The target is an N-acetyltransferase domain-containing protein from Chloroflexota.

Target sequence: MSIPEDKITIRKAGLADVEDISALTDAAYAKYIPLIGRKPQPMTADYSLMVIEDTIWLLSVEDQLAGVLVLTYEPETLLIYSVAIRPEYQKQGFGRKLLAWAEAEALLAGYRSIRLYTNERFTYNIDLYRSLGYQETSREVLLNSILVHMSKKLE

Starting minibinder sequence: MRVTLKQYRAMSDEERVEYMLDFIEKGGDISAYFRAEAEDEGDEDDDEESLLRELAPFYRAARREMARQ

Co-folded model of the target and the binder:
């Protein structure tokens, strides 16, 4: 099954989108709760505040919101805070599309790197990031699990 | 301990960041809480976006402190 590129739109979020962002994020991350015994950080974030201070991009297929990308601009690099894909759109390349969008945004902002962190138990995501050229830079213990920090140099 | 909006506005920048850190660690809904505080106090600030713009820099600073490596 393929979705035509002309049916896909990406736009910047505003305050009116906060409820939809939160709902999509909850749906996308719910599967991780049994793995780590708590809600992942994106499920507890305040998107009313984040849409003001961070940049949030929305990917839609025709009229349906399918993905959310949350970017935090740090002094020397761009942090991908969250990439959330609505469950029925998962594993169809939309995550790759949002990650490519994030890398383009980092280049436009003049950054020479882009980074993220994820739970070590989210192995599909780690494998995806590696396939896209991200490399592990460090690990840290968080509660009863491990966060894996990854970075990619941009040229 | 949750504070009134007036008490929050009387804090230093460092105190506001520490307060936001506590909110994040305890899983509270910061914007909903302060939205309710503004209504209860009869705050003449009618613009929700203005309140959010006041809070957001300190929320971001607190998130940065949590993610510090």
């Amino acid at each position: 099954m393929s979705i035509p590129e002309d049916k896909i739109t990406i736009r910047k979020a505003g305050l009116a989108d906060v409820e939809d962002i939160s709902a999509l994020t909850d749906a996308a991350y719910a599967k991780y709760i049994p793995l780590i015994g708590r809600k992942p950080q994106p499920m507890t974030a305040d998107y009313s505040l984040m849409v003001i201070e961070d940049t949030i991009w929305l990917l839609s297929v025709e009229d349906q919101l399918a993905g959310v990308l949350v970017l935090t601009y740090e002094p020397e690099t761009l942090l991908i805070y969250s990439v959330a894909i609505r469950p029925e759109y998962q594993k169809q390349g939309f995550g790759r599309k949002l990650l490519a969008w994030a890398e383009a945004e980092a280049l436009l902002a003049g950054y020479r790197s882009i980074r993220l962190y994820t739970n070590e138990r989210f192995t599909y995501n780690i494998d995806l990031y590696r396939s896209l050229g991200y490399q592990e830079t460090s690990r840290e213990v968080l509660l009863n699990s491990i966060l894996v920090h990854m970075s990619k140099k941009l040229e | 301990m949750r504070v009134t909006l007036k008490q929050y506005r009387a804090m230093s920048d460092e105190e506001r960041v520490e307060y936001m850190l506590d909110f994040i660690e305890k899983g509270g809904d910061i914007s909903a809480y302060f939205r309710a505080e503004a209504e209860d106090e009869g705050d003449e600030d009618d613009d929700e976006e203005s309140l959010l713009r006041e809070l957001a820099p300190f929320y971001r600073a607190a998130r940065r402190e949590m993610a510090r490596q």

All structures and binding effects described here are computed rather than measured, so they may be mistaken.

## Trial 1: A56Y

With A56Y, the binder is expected to be much weaker. Its A56, in helix 4, sits against the target's L49 and I52, and with tyrosine there the complex cannot be modelled reliably. The likely reason is steric: a methyl group fits between these closely apposed helices, whereas an aromatic ring would push them apart.

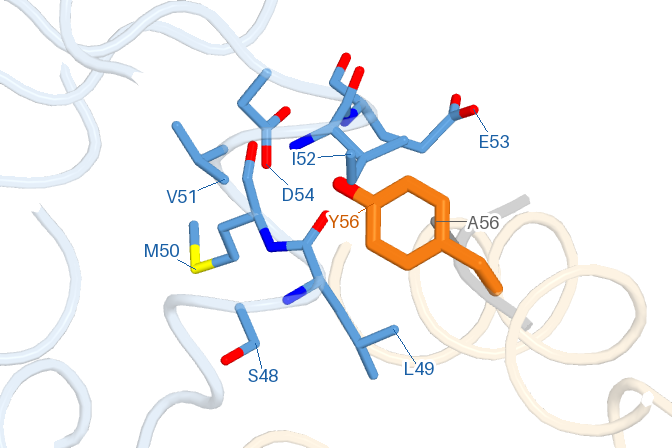
A56Y overlaid on the earlier pose near target L49, I52 and E53, with the old side chain gray, the new one orange and target residues blue. Only one of the repeated predictions is pictured each time, with dashes for its possible hydrogen bonds; the description keeps to bonds found in a majority of the models.

## Trial 2: R60K

R60K is predicted to be beneficial. Like arginine, lysine at this helix 4 position lies against the target's E53 and hydrogen-bonds to the backbone of target Y73. Both offer a positive charge suited to an acidic neighbourhood, and the unchanged contacts do not explain the gain. K60 is carried forward into the best design so far.

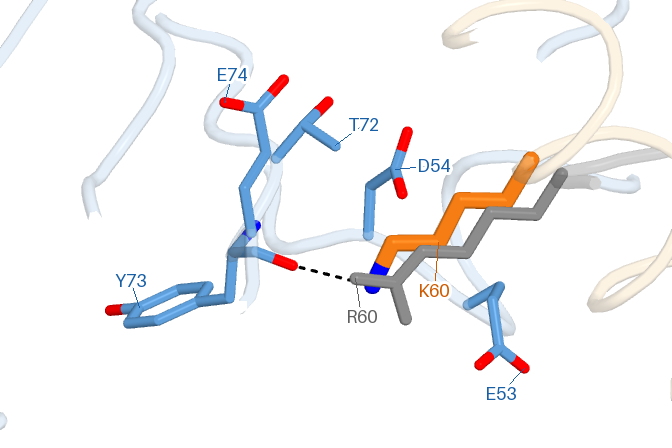
R60K with target E53, D54 and Y73.

## Trial 3: R53G, A67Q, Q69E

Together, R53G, A67Q and Q69E give a large predicted loss. The binder's R53 rested on target I52, its A67 on target Y117, and its terminal Q69 only grazed target E140. The variant has no dependable placement. Glycine removes a side-chain contact and may loosen helix 4, but the other substitutions could also contribute.

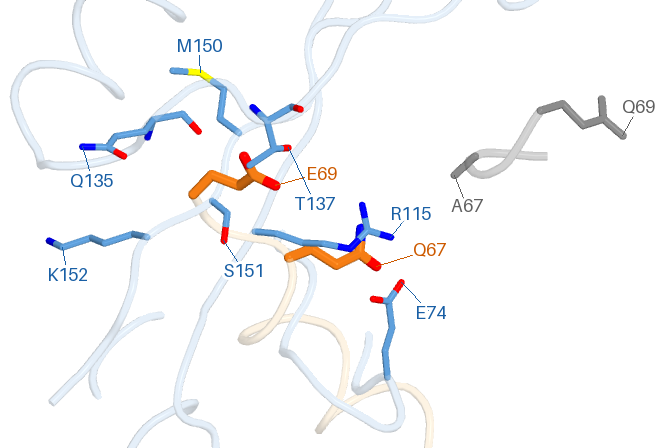
A67Q and Q69E overlaid on the earlier pose near target E74, R115 and T137.

## Trial 4: R68N

The substitution R68N is predicted to be neutral. Near the end of helix 4, arginine and asparagine alike just brush the target's E140, which suggests that the positive charge contributes little here. The best design so far keeps R68.

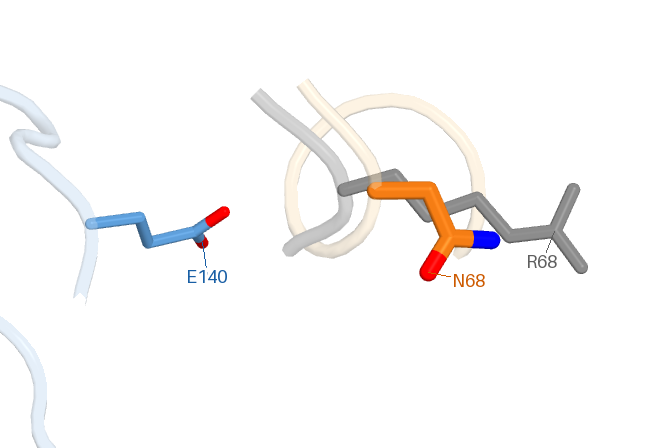
R68N with target E140.

## Trial 5: L52W, R53H, A67S

A variant carrying L52W, R53H and A67S is predicted to bind far more weakly. The binder's L52 nestled among target L15, S48 and L49, while R53 and A67 met target I52 and Y117. No trustworthy arrangement emerges afterwards. Tryptophan may be too large for the leucine's niche, although this trial cannot separate the three effects.

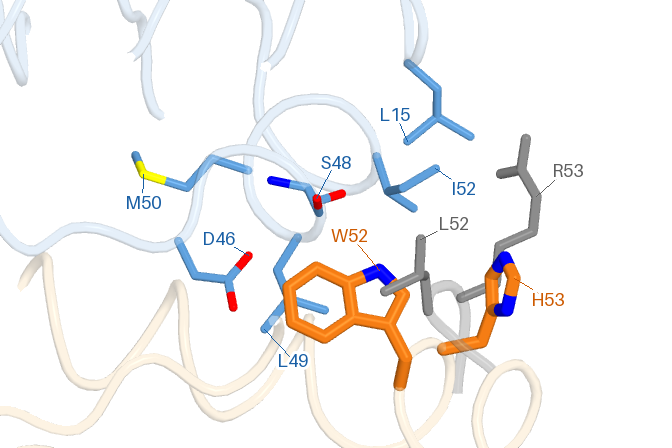
L52W and R53H overlaid on the earlier pose near target L15, S48, L49 and I52.

## Trial 6: E49R, L55Y, P57A

Combining E49R, L55Y and P57A is predicted to be strongly deleterious. These helix 4 residues touched the target's L15, L49 and E53, respectively, and the variant's position is uncertain. A charge reversal, a bulkier side chain and the removal of a proline could each disturb the fit.

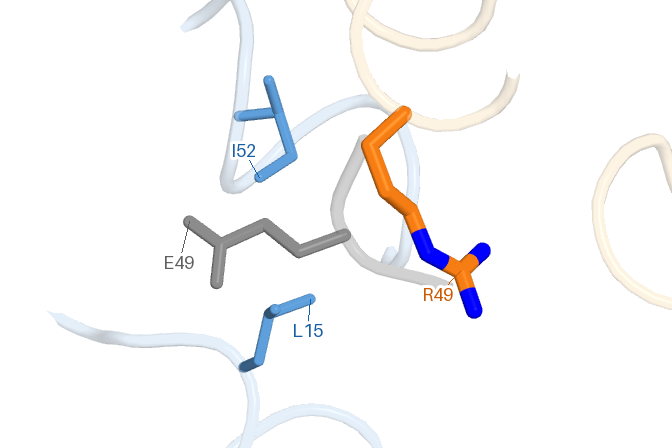
E49R overlaid on the earlier pose near target L15 and I52.

## Trial 7: S31A, E49H, Q69E

S31A, E49H and Q69E make for what is expected to be a much weaker binder. In helix 3, S31 hydrogen-bonded to target D46 through both backbone and side chain; alanine keeps only the backbone bond. The binder's H49 still meets target L15, and E69 lightly touches target E140 and L142. The missing hydroxyl is a plausible cause, though it is not isolated here.

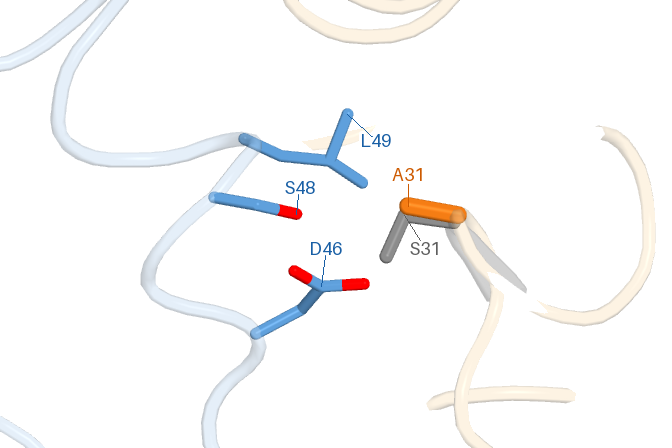
S31A with target D46, S48 and L49.

## Trial 8: S31L

On its own, S31L brings a large predicted loss. Both hydrogen bonds to target D46 disappear, leaving leucine only skimming that residue, and the binder's L55 loses contact with target L49. Taken with the alanine variant, this suggests that the carboxylate needs a small hydrogen-bond donor, a role neither nonpolar side chain can fill.

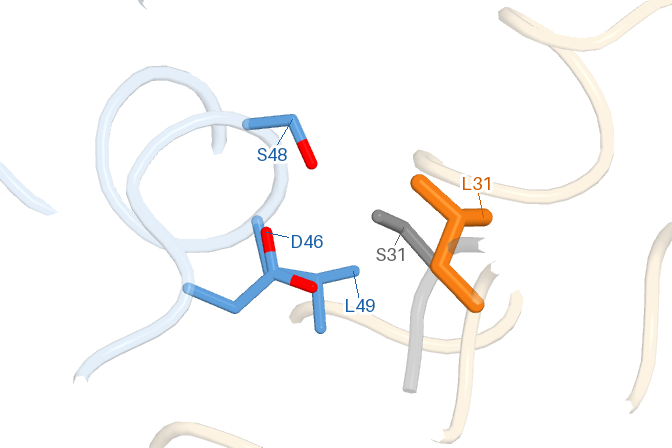
S31L with target D46, S48 and L49.

## Trial 9: R53Q, K60E, R63K

With R53Q, K60E and R63K, the design is predicted to bind much more weakly. Previously, R53 contacted target I52, K60 engaged target E53 and Y73, and R63 lay along target M50 while forming a salt bridge with D54. The new complex is poorly defined. Glutamate would face an acidic patch, so repulsion is a reasonable guess, but the shorter side chains at 53 and 63 may matter too.

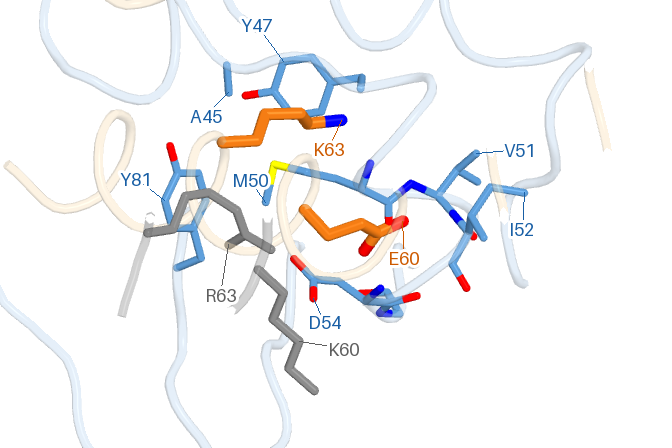
R63K and K60E overlaid on the earlier pose near target M50, D54 and Y81.

## Trial 10: L52F, A56V, R63I

The set L52F, A56V and R63I is predicted to be highly deleterious. L52 fitted against target L15, S48 and L49, A56 against target L49, I52 and E53, and R63 against target M50 and D54. The model no longer settles on a binding mode. The first two substitutions may crowd the interface, echoing the earlier enlargements at these positions, and isoleucine cannot form the salt bridge.

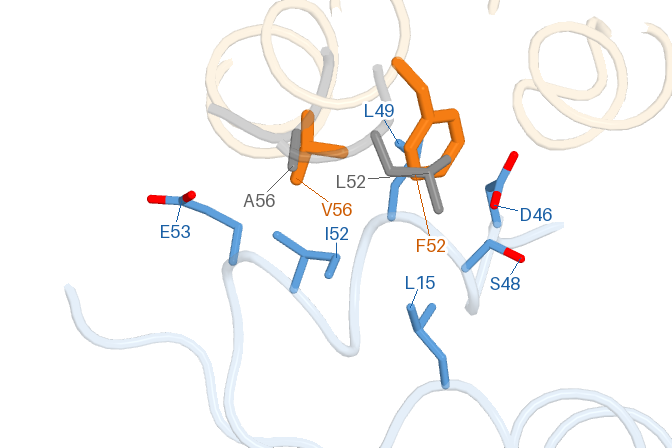
L52F and A56V overlaid on the earlier pose near target L15, L49, I52 and E53.

## Trial 11: D29S, E49F, Y59F

A large predicted loss follows D29S, E49F and Y59F. The binder's loop residue D29 sat near the like-charged target D46, and E49 touched target L15. Y59 covered target D46, L49 and M50 and hydrogen-bonded to the D46 backbone. The variant cannot be placed with confidence. Any relief of repulsion is apparently outweighed, perhaps by losing the tyrosine hydroxyl or by adding the ring at 49.

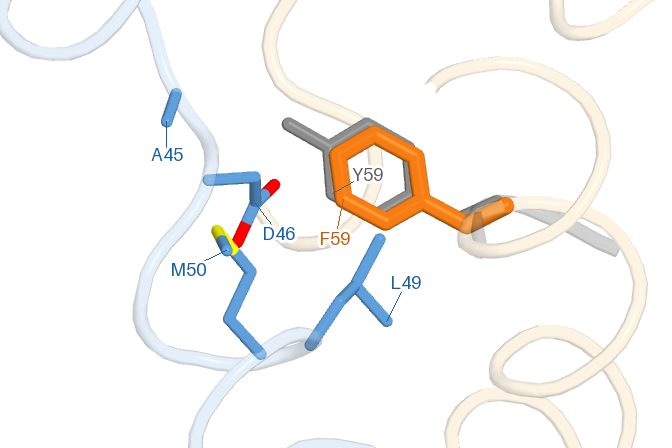
Y59F overlaid on the earlier pose near target D46, L49 and M50.

## Trial 12: E37K, D46G, R68F

With E37K, D46G and R68F, the binder is predicted to bind more tightly. Its own positions 37, in helix 3, and 46, in a loop, make no lasting target contact before or after, and F68 gives up the arginine's faint touch on target E140. The contacts therefore do not explain the gain. Removing two acidic residues might ease long-range repulsion or help the binder's fold, but no single substitution can be credited. All three join K60 in the best design so far.

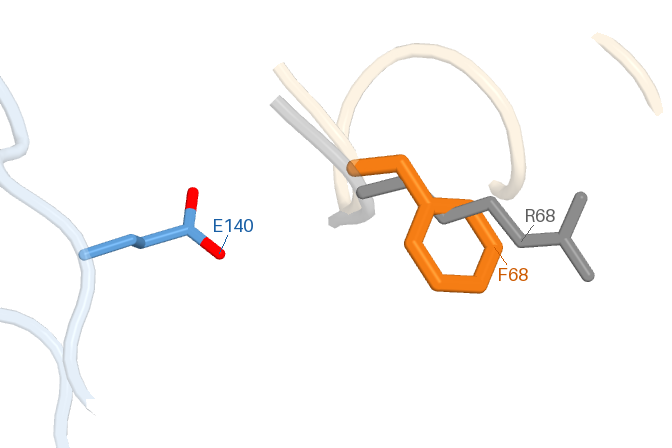
R68F with target E140.

## Trial 13: R63W

R63W is expected to give a weaker binder. Tryptophan keeps the contact with target M50, spreads over target Q41, T44 and A45, and hydrogen-bonds to target Y81, while the binder's K60 gains a hydrogen bond to target T72. However, the salt bridge to target D54 is gone, as is the contact between binder L55 and target L49. The broader footprint seems not to repay those losses.

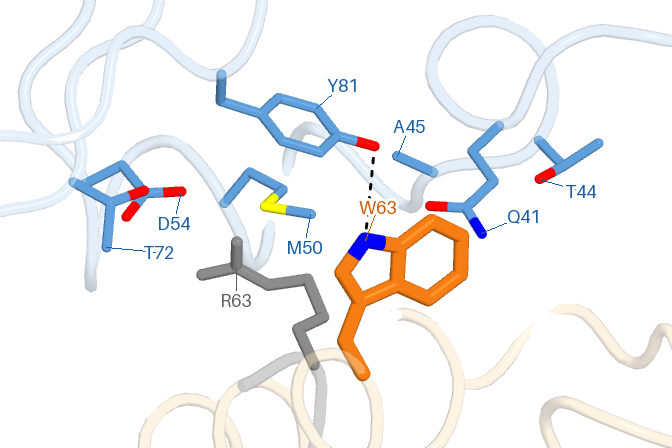
R63W with target Q41, T44, A45, M50, D54 and Y81.

## Trial 14: I30F, Y59W, R64G

Introducing I30F, Y59W and R64G is predicted to be severely deleterious. I30, in helix 3, and Y59 both leaned on target L49, whereas R64 only grazed target E74 and P75. No reliable complex results. Larger rings may overfill the space around target L49, tryptophan lacks the hydroxyl that reached the target's D46 backbone, and glycine may weaken helix 4.

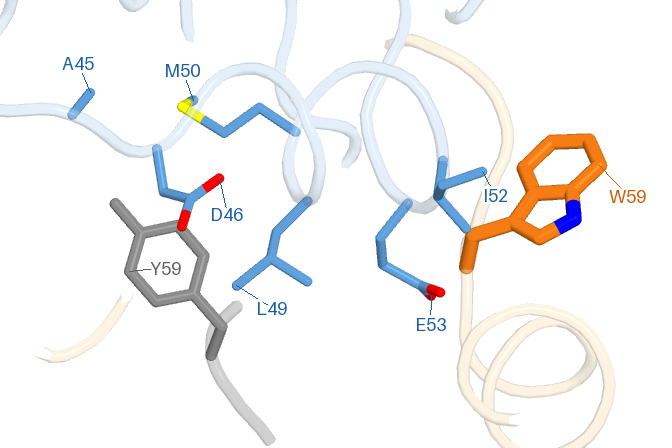
Y59W overlaid on the earlier pose near target D46, L49 and M50.

## Trial 15: I30T, L52I, Y59R

The variant with I30T, L52I and Y59R is expected to be a far weaker binder. All three original residues surrounded target L49, and the new interface is unresolved. Threonine and arginine make that enclosure more polar, while isoleucine changes its shape, though their individual shares are unknown.

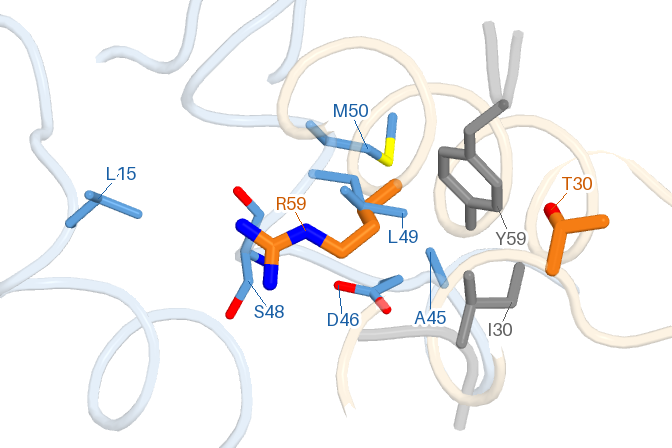
Y59R and I30T overlaid on the earlier pose near target D46, L49 and M50.

## Trial 16: Y59F, K60Y, R64I

For Y59F, K60Y and R64I, the result is a large predicted loss. The binder shifts, and none of the new residues holds a steady target contact. The hydrogen bonds from positions 59 and 60 to the target backbone at D46 and Y73 vanish, and binder L52, A56 and P57 leave target L15, L49 and E53, respectively. Those polar anchors may help fix the register of helix 4.

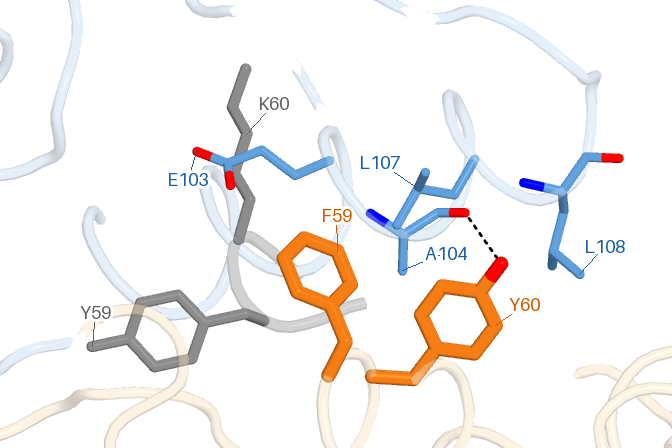
K60Y and Y59F, with the old binder overlaid on the new pose, near target E103, A104, L107 and L108.

## What the target wants

The best design overall carries E37K, D46G, R60K and R68F. It has a confidently modelled interface and is predicted to bind much more tightly than the starting design.

Final sequence: MRVTLKQYRAMSDEERVEYMLDFIEKGGDISAYFRAKAEDEGDEDGDEESLLRELAPFYKAARREMAFQ

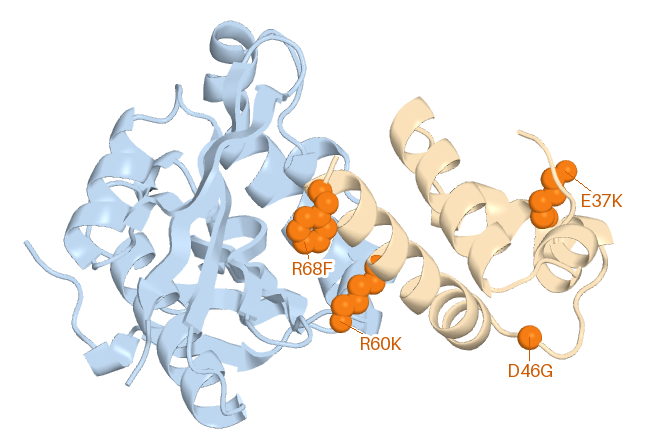
The final complex, with the target pale blue, the binder pale orange and the substituted side chains as orange spheres.

The predictions favor a snug, largely nonpolar enclosure of target L49, formed by binder I30, L52, L55, A56 and Y59. Position 56 appears to need a very small side chain. Around this core they favor polar anchors: a serine at 31 for target D46, a tyrosine at 59 for that residue's backbone, a lysine at 60 beside target E53 and Y73, and an arginine at 63 for target D54.

They argue against bulk at 56, a nonpolar side chain at 31, and trading the salt bridge at 63 for aromatic surface. Reshaping the other core residues or making 60 acidic also looks risky, although that evidence comes only from combined substitutions. The predicted room for change lies in a conservative swap at 60 and in binder positions 37, 46 and 68, at or beyond the edge of the interface.